The target is a heme oxygenase from Pseudomonadota: MTTDPHHDVMEALRRGTAQAHARLEESLGLLDGVPSRSRFVTFLERLYGFHVSVEPALLDQQGCGSFFLARQRVGLLEADLIALGRSPDDVRALPRCPGAPALARSDGAATGTLYVLEGSTLGGRVIARALAGLPWLPQDGLRSFDPYGAETGMRWRDFGTFAREVQASTGTTPILRGAQACFALLTDWLRPAYQT

The starting binder is a nanobody, numbered sequentially along its chain: QVKLQQSGGGLVQPGGSLRLSCAASESVSRGHPMGWYRQAPGNQRELVATIFFNGSTDYADSVKGRFTISRDNAKNTVYLQMNNLEPGDTAVYYCNLLKLSYFSPGINYWGQGTQVTVSS

Predicted structure:
């Protein structure tokens, strides 16, 4: 019996995405100062385009659709953008991320993608608290950052259980590659919101 | 990497006051929350107070009204003013910086720890 990180899918995910994750966060620089309104809105618009593209594919994926049903973020992102001054028509016209549906084409890929999405609920909640009170940022413009409220920790633990169940049938490698592909796609897709 | 240098602490009688200080390295962004945790022997480290760059603060229920966290942006320093100290406040106090991340819970950096002892 071994404690090798590659035997526990959650540890393998943490270690195997650490570099890609760090590069994305450094490029975004979301809290390396107070973000401008325009850069923050661009960030949410690109997130919307990613989520609106990937979420239907996750819902249709047999292995994760029922797990994902109560974890959708598109509606919250739309509400945040409207609170920040976009019309519903403006939001509906936002560019979609064409590579995102492929992230949900297998049990492994979908689970790796969910690691990234569910992980962002942990960071987003703290960021929402840090950004509260900015003059240009209404309180109801941060809903997508804290989708689960007090249930956030439980929802993260439930994802860990789900991921280990998928690992039992797919092995670790497809899940890890899915998470890495998700980070790579987001790194490219979020470029308009990068700190300059 | 981030370095956190603490000062202050010591021995005080019940009802007394102490002030803790924590200076962060110049490379630390002010956008990341800073705070104080404490750990008594045999216990887990627990949050005492946090201050965010927007000025908002959080306190553990056990210290509300007695402790005040503040910061001096020019010195990259946070302070914890501890008043009306009780024996239950005896612990090692750790300065903390949480380097925030959108796609994960972030990275905690810790000061070296400072002993606070409240005894008659």
């Amino acid at each position: 019996m071994t404690t090798d990180p590659h035997h526990d899918v959650m540890e393998a995910l943490r270690r195997g995405t650490a570099q890609a994750h760090a590069r994305l966060e450094e490029s975004l620089g979301l809290l390396d100062g107070v973000p401008s309104r325009s850069r923050f809105v661009t960030f949410l618009e690109r997130l919307y385009g990613f989520h609106v593209s990937v979420e239907p594919a996750l819902l249709d994926q047999q292995g994760c659709g029922s797990f994902f049903l109560a974890r959708q973020r598109v509606g919250l992102l739309e509400a945040d953008l409207i609170a920040l001054g976009r019309s519903p028509d403006d939001v509906r016209a936002l560019p979609r991320c064409p590579g995102a549906p492929a992230l949900a084409r297998s049990d492994g890929a979908a689970t790796g993608t969910l690691y990234v999405l569910e992980g962002s609920t942990l960071g987003g909640r703290v960021i929402a608290r840090a950004l509260a009170g900015l003059p240009w940022l209404p309180q109801d413009g941060l809903r997508s950052f804290d989708p689960y409220g007090a249930e956030t920790g439980m929802r993260w633990r439930d994802f860990g259980t789900f991921a280990r169940e998928v690992q039992a049938s797919t092995g670790t490698t497809p899940i890890l590659r899915g998470a890495q592909a998700c980070f790579a796609l987001l790194t490219d897709w979020l470029r308009p919101a990068y700190q300059t | 990497q981030v370095k956190l240098q603490q000062s202050g602490g010591g021995l005080v009688q019940p009802g007394g006051s102490l002030r803790l200080s924590c200076a962060a390295s110049e490379s630390v962004s002010r956008g990341h929350p800073m705070g104080w945790y404490r750990q008594a022997p045999g216990n887990q480290r627990e949050l005492v107070a946090t201050i965010f760059f927007n000025g908002s603060t959080d306190y553990a229920d056990s210290v509300k009204g007695r402790f005040t966290i503040s910061r001096d942006n020019a010195k990259n320093t946070v302070y914890l003013q501890m008043n009306n100290l009780e024996p239950g406040d005896t612990a090692v106090y750790y300065c903390n910086l949480l380097k925030l991340s959108y796609f994960s819970p972030g990275i905690n950096y810790w000061g070296q720890g400072t002993q606070v002892t409240v005894s008659s």

All structures and binding outcomes described here are computational predictions, not measurements.

## Mutant 1

As long as Tyr102 to Glu and Phe103 to Gln are included, the binder is predicted to greatly underperform the starting design. The original CDR3 rings fill a largely hydrophobic pocket in the target, Tyr102 against Phe43, Leu47, Ile127 and Phe145, and Phe103 against Leu24, Val116, Phe183, Leu186 and Leu190. The mutant has no reliable pose, but polar replacements probably suit these surroundings poorly.

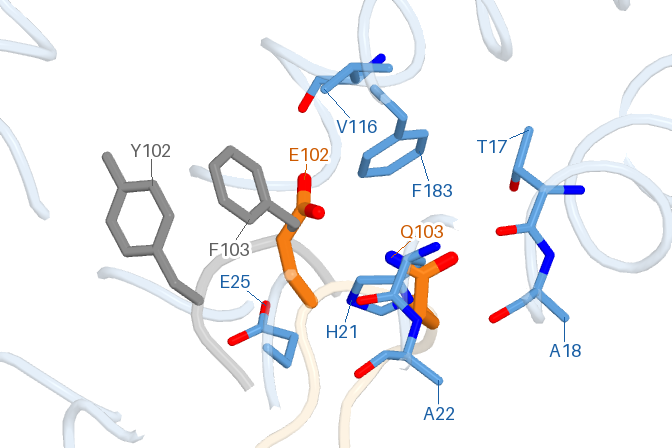
Tyr102 to Glu and Phe103 to Gln, overlaid on the earlier pose near target His21, Glu25 and Phe183, with old side chains gray, new ones orange and target residues blue. These views use one predicted model apiece and draw its polar contacts as dashes; some don't hold up in repeat predictions, and the text doesn't count them.

## Mutant 2

Carrying Phe52 to Leu and Ser104 to Thr, the binder forms a weaker predicted interaction than the starting design. Phe52 in CDR2 lies against target Arg129 and Ala130, while Ser104 in CDR3 hydrogen-bonds to target His21. The new contacts are uncertain, so either the lost ring or the added methyl group could be responsible.

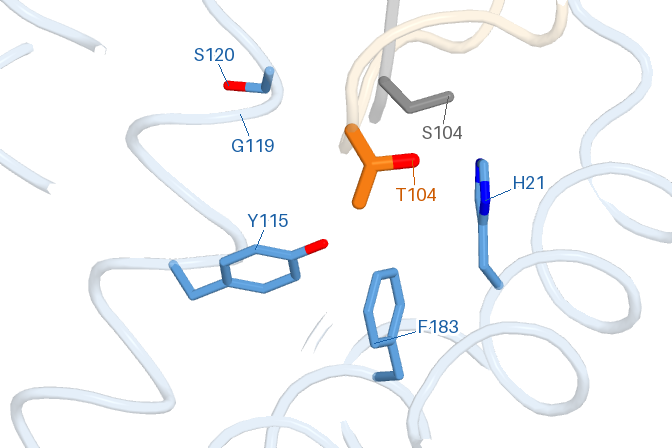
Ser104 to Thr, with target His21, Gly119 and Ser120.

## Mutant 3

Were the binder to take on Tyr102 to Thr and Phe103 to Leu, the expected result would be a loss of binding. No dependable pose emerges. Threonine is too short to preserve the hydrogen bond from Tyr102 to target Arg73, and both replacements are smaller than the original rings, which may leave the pocket underfilled.

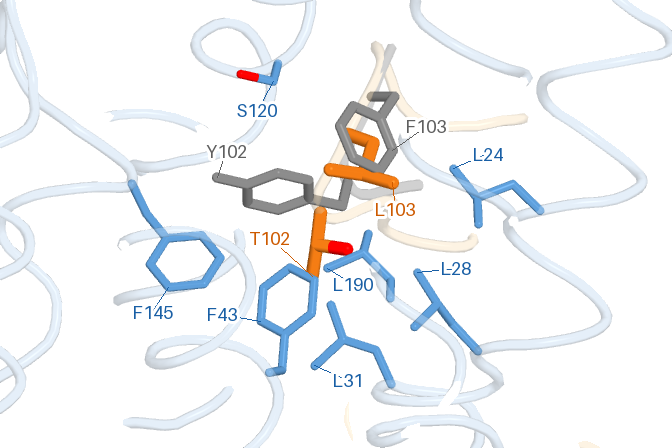
Tyr102 to Thr and Phe103 to Leu, with target Leu24, Phe43 and Phe145.

## Mutant 4

Phe52 to Ile together with Phe53 to Trp gives what is predicted to be a worse binder. These CDR2 neighbors share target Ala130, with Phe53 also reaching target Val34. Both positions stay hydrophobic, suggesting that shape matters, although the mutant cannot be placed well enough to identify a misfit.

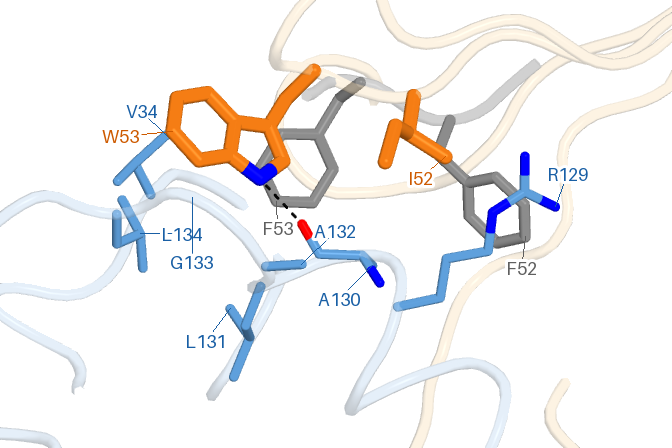
Phe52 to Ile and Phe53 to Trp, with target Val34, Arg129 and Ala130.

## Mutant 5

With Leu98 to Glu and Leu100 to Phe in place, predicted binding falls. In CDR3, Leu98 only grazes target Val126, and Glu98 makes no lasting contact. Leu100 touches target Leu31, Val126 and Ile127, whereas Phe100 keeps only Val126, suggesting that a ring fits this patch less well. Although the binder gains some contacts elsewhere, its Phe53 leaves target Val34 and its Ser101 loses a hydrogen bond to target Glu25.

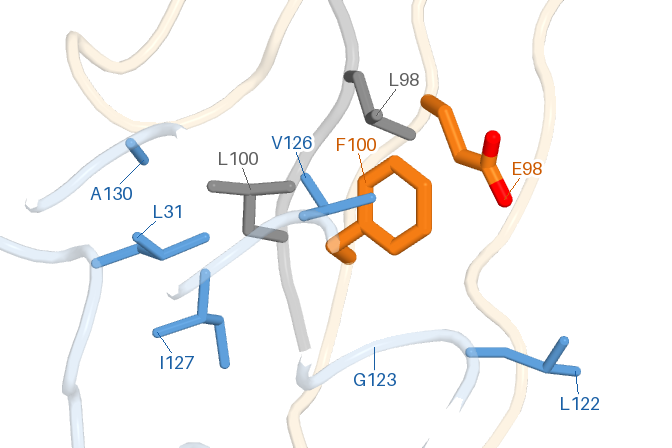
Leu98 to Glu and Leu100 to Phe, with target Leu31, Val126 and Ile127.

## Mutant 6

As long as it includes Ser29 to Leu and Phe52 to Val, the binder is expected to trail the best design so far, still the starting one. Ser29 in CDR1 hydrogen-bonds to the backbone of target Leu31, which a leucine side chain cannot do. Valine offers less surface to target Arg129 and Ala130. Either could matter, but the pose is unresolved.

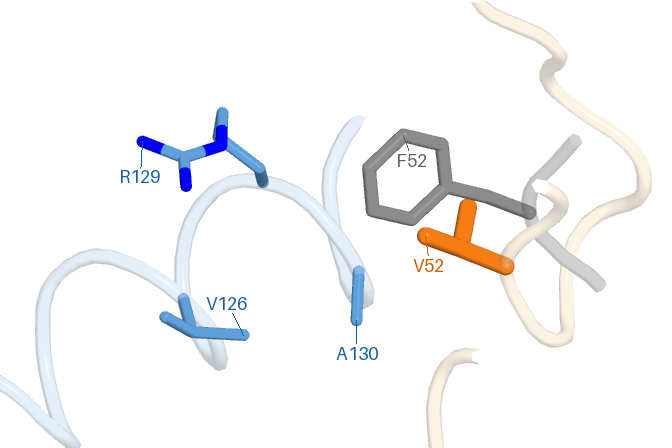
Phe52 to Val, with target Val126, Arg129 and Ala130.

## Mutant 7

Carrying Gly31 to Arg and Tyr102 to His, the binder is predicted to engage the target more weakly than the best design so far. Gly31 in CDR1 just brushes target Leu31, so arginine brings charge toward a nonpolar side chain. Histidine is smaller and more polar than tyrosine and may fill the pocket less well. Without a trustworthy pose, both explanations remain tentative.

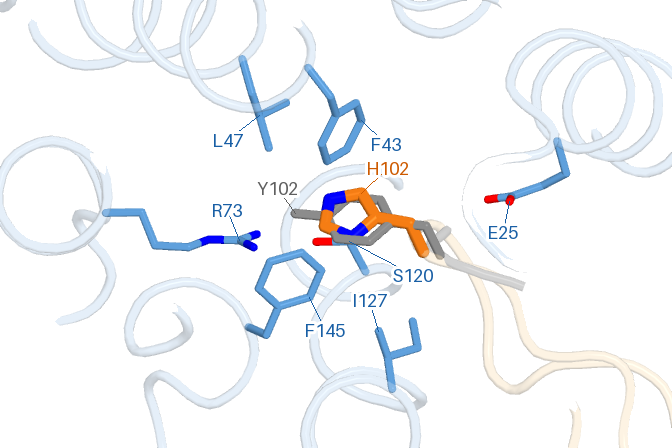
Tyr102 to His, with target Phe43, Arg73 and Phe145.

## Mutant 8

Were Phe52 to Leu and Ser101 to Thr adopted, the result would be a predicted loss of binding. Leu52 keeps target Arg129 but loses Ala130. Thr101 rests against target His21 and Glu25 without the hydrogen bonds that serine makes to both. A new hydrogen bond from binder His32 to target Asp32 apparently does not compensate.

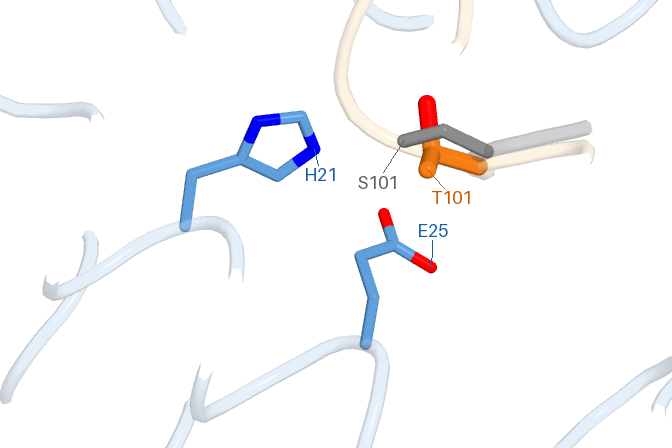
Ser101 to Thr, with target His21 and Glu25.

## Mutant 9

The prediction for Asp58 to Asn with Phe103 to Leu is a much worse binder. Asp58, at the end of CDR2, forms a salt bridge with target Arg129 that neutral asparagine cannot reproduce. Leucine again removes the ring at 103. Two separate anchors are probably weakened, although no credible pose is available to confirm this.

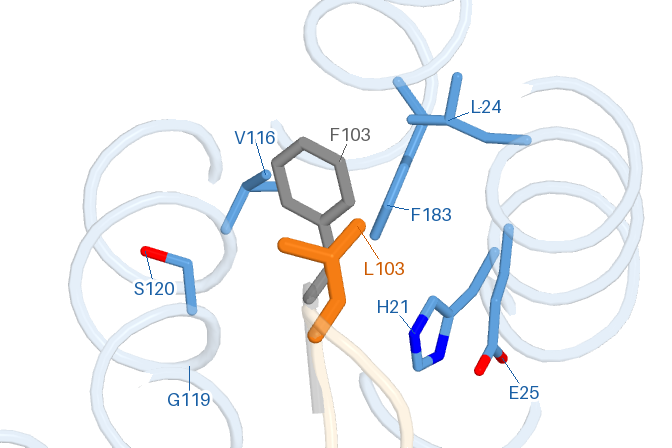
Phe103 to Leu, with target Leu24, Val116 and Phe183.

## Mutant 10

With Tyr102 to Glu and Pro105 to Leu in place, computed binding drops. Glu102 gives up tyrosine's pocket contacts and lies against target Leu28, Leu30 and Leu31, close to the like charge of target Glu25. Binder Phe103 also loses its backbone hydrogen bond to that glutamate. Leu105 in CDR3 keeps proline's contact with target Leu122, so the contacts point mainly to position 102.

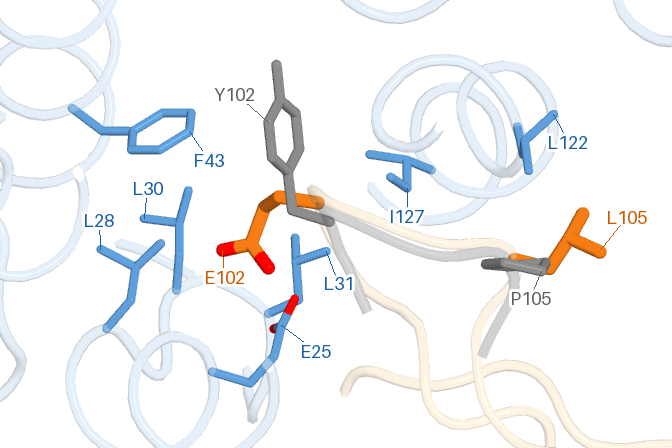
Tyr102 to Glu and Pro105 to Leu, with target Glu25, Leu28 and Leu122.

## Mutant 11

As long as Phe53 to Ile and Tyr102 to Trp are present, the binder is predicted to underperform the best design so far. Ile53 retains target Val34 but not Ala130. Trp102 keeps the hydrophobic pocket contacts, yet loses target Ser120, Gly124 and the hydrogen bond to Arg73. Binder Ser104 also loses its bond to target His21. Tyrosine's particular shape and hydroxyl may therefore matter beyond aromatic character alone.

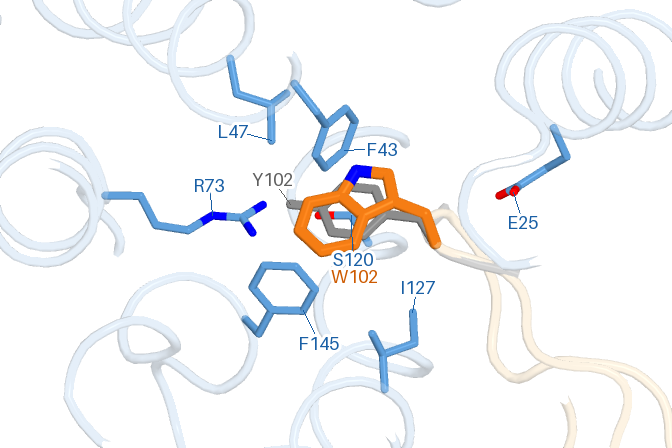
Tyr102 to Trp, with target Phe43, Arg73 and Phe145.

## Mutant 12

Carrying Leu98 to Ile and Phe103 to Ile, the binder forms a far weaker predicted interaction than the best design so far. Leu98 is marginal to the interface, whereas Phe103 is surrounded by target side chains, making the latter the likelier cause. The pose is undetermined, but branched isoleucine may be a poor substitute for a flat ring.

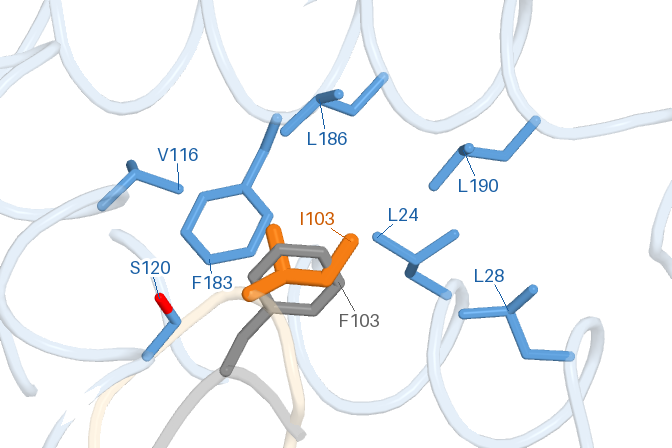
Phe103 to Ile, with target Leu24, Phe183 and Leu186.

## Mutant 13

Were the binder to take on Gly31 to Leu and Leu100 to Val, the predicted result would be a large improvement in binding. Where glycine hardly reaches the target, the binder's new Leu31 nestles against target Leu31, Gly33, Val34 and Leu131. Val100 keeps the same partners as leucine. Binder Ser29 and Pro33 gain contacts with target Asp32 and Val126, respectively, although Ser101 loses its hydrogen bond to target Glu25. Filling the hydrophobic patch beside position 31 is the likeliest explanation, but neither substitution is tested alone. Both are carried forward.

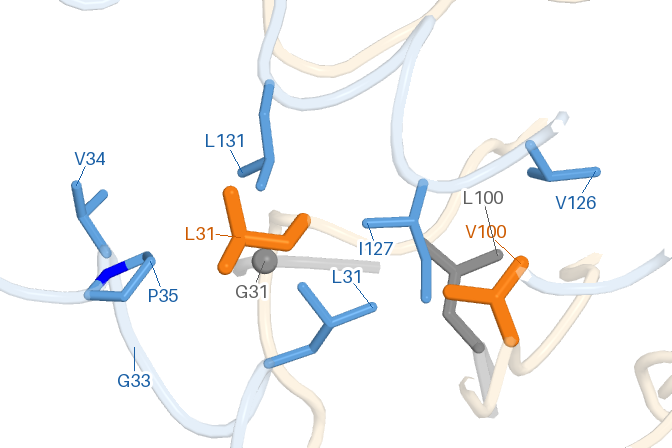
Gly31 to Leu and Leu100 to Val, with target Leu31, Val34, Ile127 and Leu131.

## Mutant 14

Leu98 to Asn combined with Phe103 to Gly yields a much worse predicted binder than the best design so far, now mutant 13. Asn98 loosens the contact that leucine now makes with target Val126. Gly103 has no side chain to reach target Leu24, Leu186 or Leu190, probably leaving a cavity. Binder Tyr102 also loses its hydrogen bond to target Arg73, and CDR2 loses contacts, suggesting a wider disturbance.

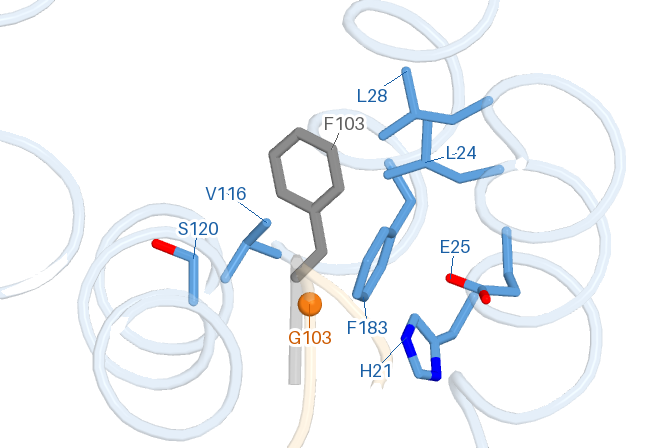
Phe103 to Gly, with target His21, Leu24 and Phe183.

## Mutant 15

With Phe103 to Ile and Ser104 to His in place, predicted binding falls steeply. Ile103 keeps target Leu24, Phe183 and Leu186 but loses Leu190, while His104 preserves the hydrogen bond to target His21 and adds contact with Phe183. The backbone hydrogen bonds from binder positions 102 and 103 to target Glu25 both disappear, suggesting that the loop no longer seats as well.

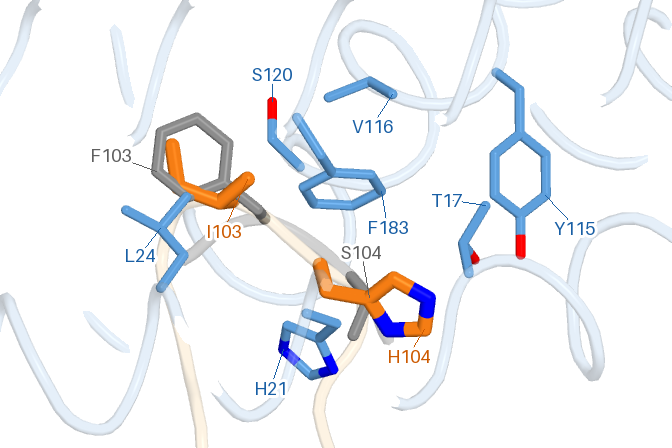
Phe103 to Ile and Ser104 to His, with target His21, Leu24 and Phe183.

## Mutant 16

As long as Arg30 to Asn and Ser104 to Gly are included, the binder is predicted to outbind the best design so far. Position 30 in CDR1 has no steady contact before or after. Gly104 trades serine's hydrogen bond to target His21 for a backbone-to-backbone bond with target Gly123, and binder Phe103 gains target Leu28. Glycine may let the loop settle closer, consistent with the setbacks in mutants carrying threonine or histidine here, though a contribution from Asn30 is not excluded. Both substitutions are kept.

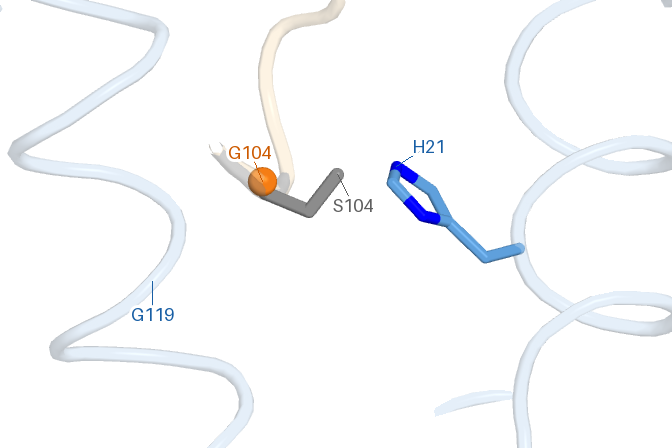
Ser104 to Gly, with target His21 and Gly119.

## Mutant 17

Carrying Val100 to Leu and Ser101 to Arg, the binder forms a stronger predicted interaction than mutant 16. The restored Leu100 touches the same target residues as valine. Arg101 keeps the hydrogen bond to target His21 and lies along both His21 and Glu25. Its length and positive charge may suit this spot, although no salt bridge is seen. Target Val126 gains binder Phe52 but loses Pro33 and Leu98, so the contacts do not single out a cause. Both substitutions are carried forward.

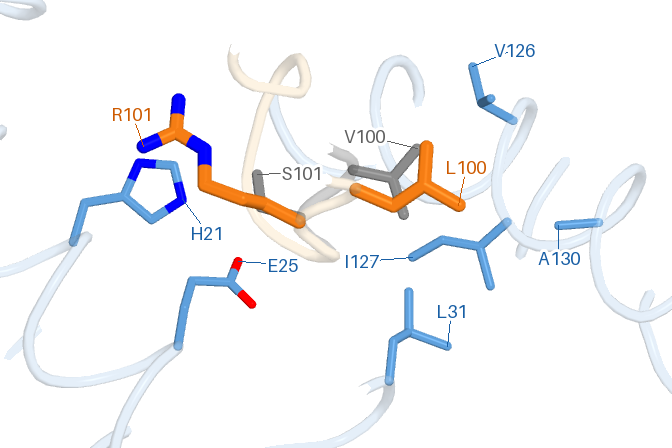
Val100 to Leu and Ser101 to Arg, with target His21, Glu25, Val126 and Ile127.

## Mutant 18

Were Leu31 to Phe and Arg101 to Gly introduced, predicted binding would be about the same as for mutant 17. Phe31 keeps leucine's partners and adds target Ala130 and Leu131. Gly101 gives up the hydrogen bond to target His21, and binder Leu100 loses target Val126 and Ile127. Gains and losses may cancel, so neither substitution is shown to be neutral by itself. Neither is kept.

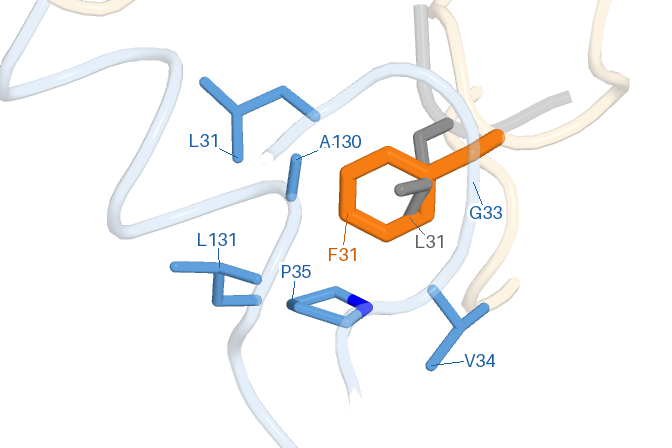
Leu31 to Phe, with target Val34, Ala130 and Leu131.

## Final design and target preferences

The best design overall is mutant 17: QVKLQQSGGGLVQPGGSLRLSCAASESVSNLHPMGWYRQAPGNQRELVATIFFNGSTDYADSVKGRFTISRDNAKNTVYLQMNNLEPGDTAVYYCNLLKLRYFGPGINYWGQGTQVTVSS

It differs from the start by Arg30 to Asn, Gly31 to Leu, Ser101 to Arg and Ser104 to Gly, and is predicted to bind far better, with a confidently modelled interface.

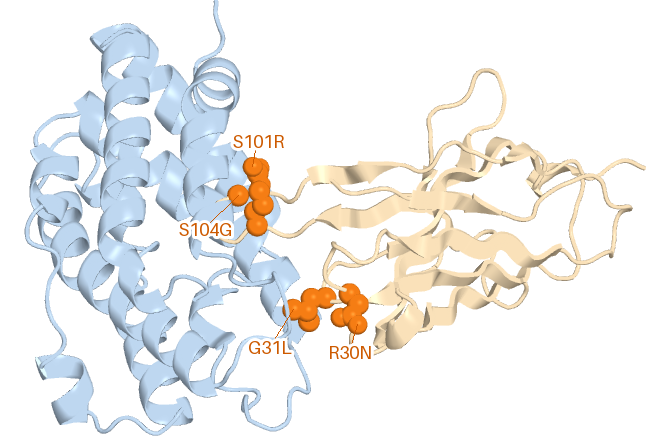
The final complex, with the target pale blue, the binder pale orange and side chains that differ from the start as orange spheres.

The predictions favor Tyr102 and Phe103 as the core of the interface, filling the target's hydrophobic pocket while their backbones bond to target Glu25 and the tyrosine reaches target Arg73. Every mutant replacing either fares worse, though always alongside a second substitution. Around this core, they favor leucine or valine at binder position 100, arginine at 101 beside target His21 and Glu25, and glycine at 104, although the glycine's bond to target Gly123 does not persist in the final model.

In CDR1, they favor a hydrophobic side chain at 31, leucine or possibly phenylalanine, against target Leu31 and Val34, with Ser29 kept for its hydrogen bond. In CDR2, they favor retaining Phe52 and Phe53 for packing and Asp58 for its salt bridge to target Arg129. They disfavor smaller or more polar residues at 102 and 103, tryptophan at 102, acidic side chains near target Glu25, a ring at 100, added bulk at 104 and aliphatic replacements for the CDR2 rings.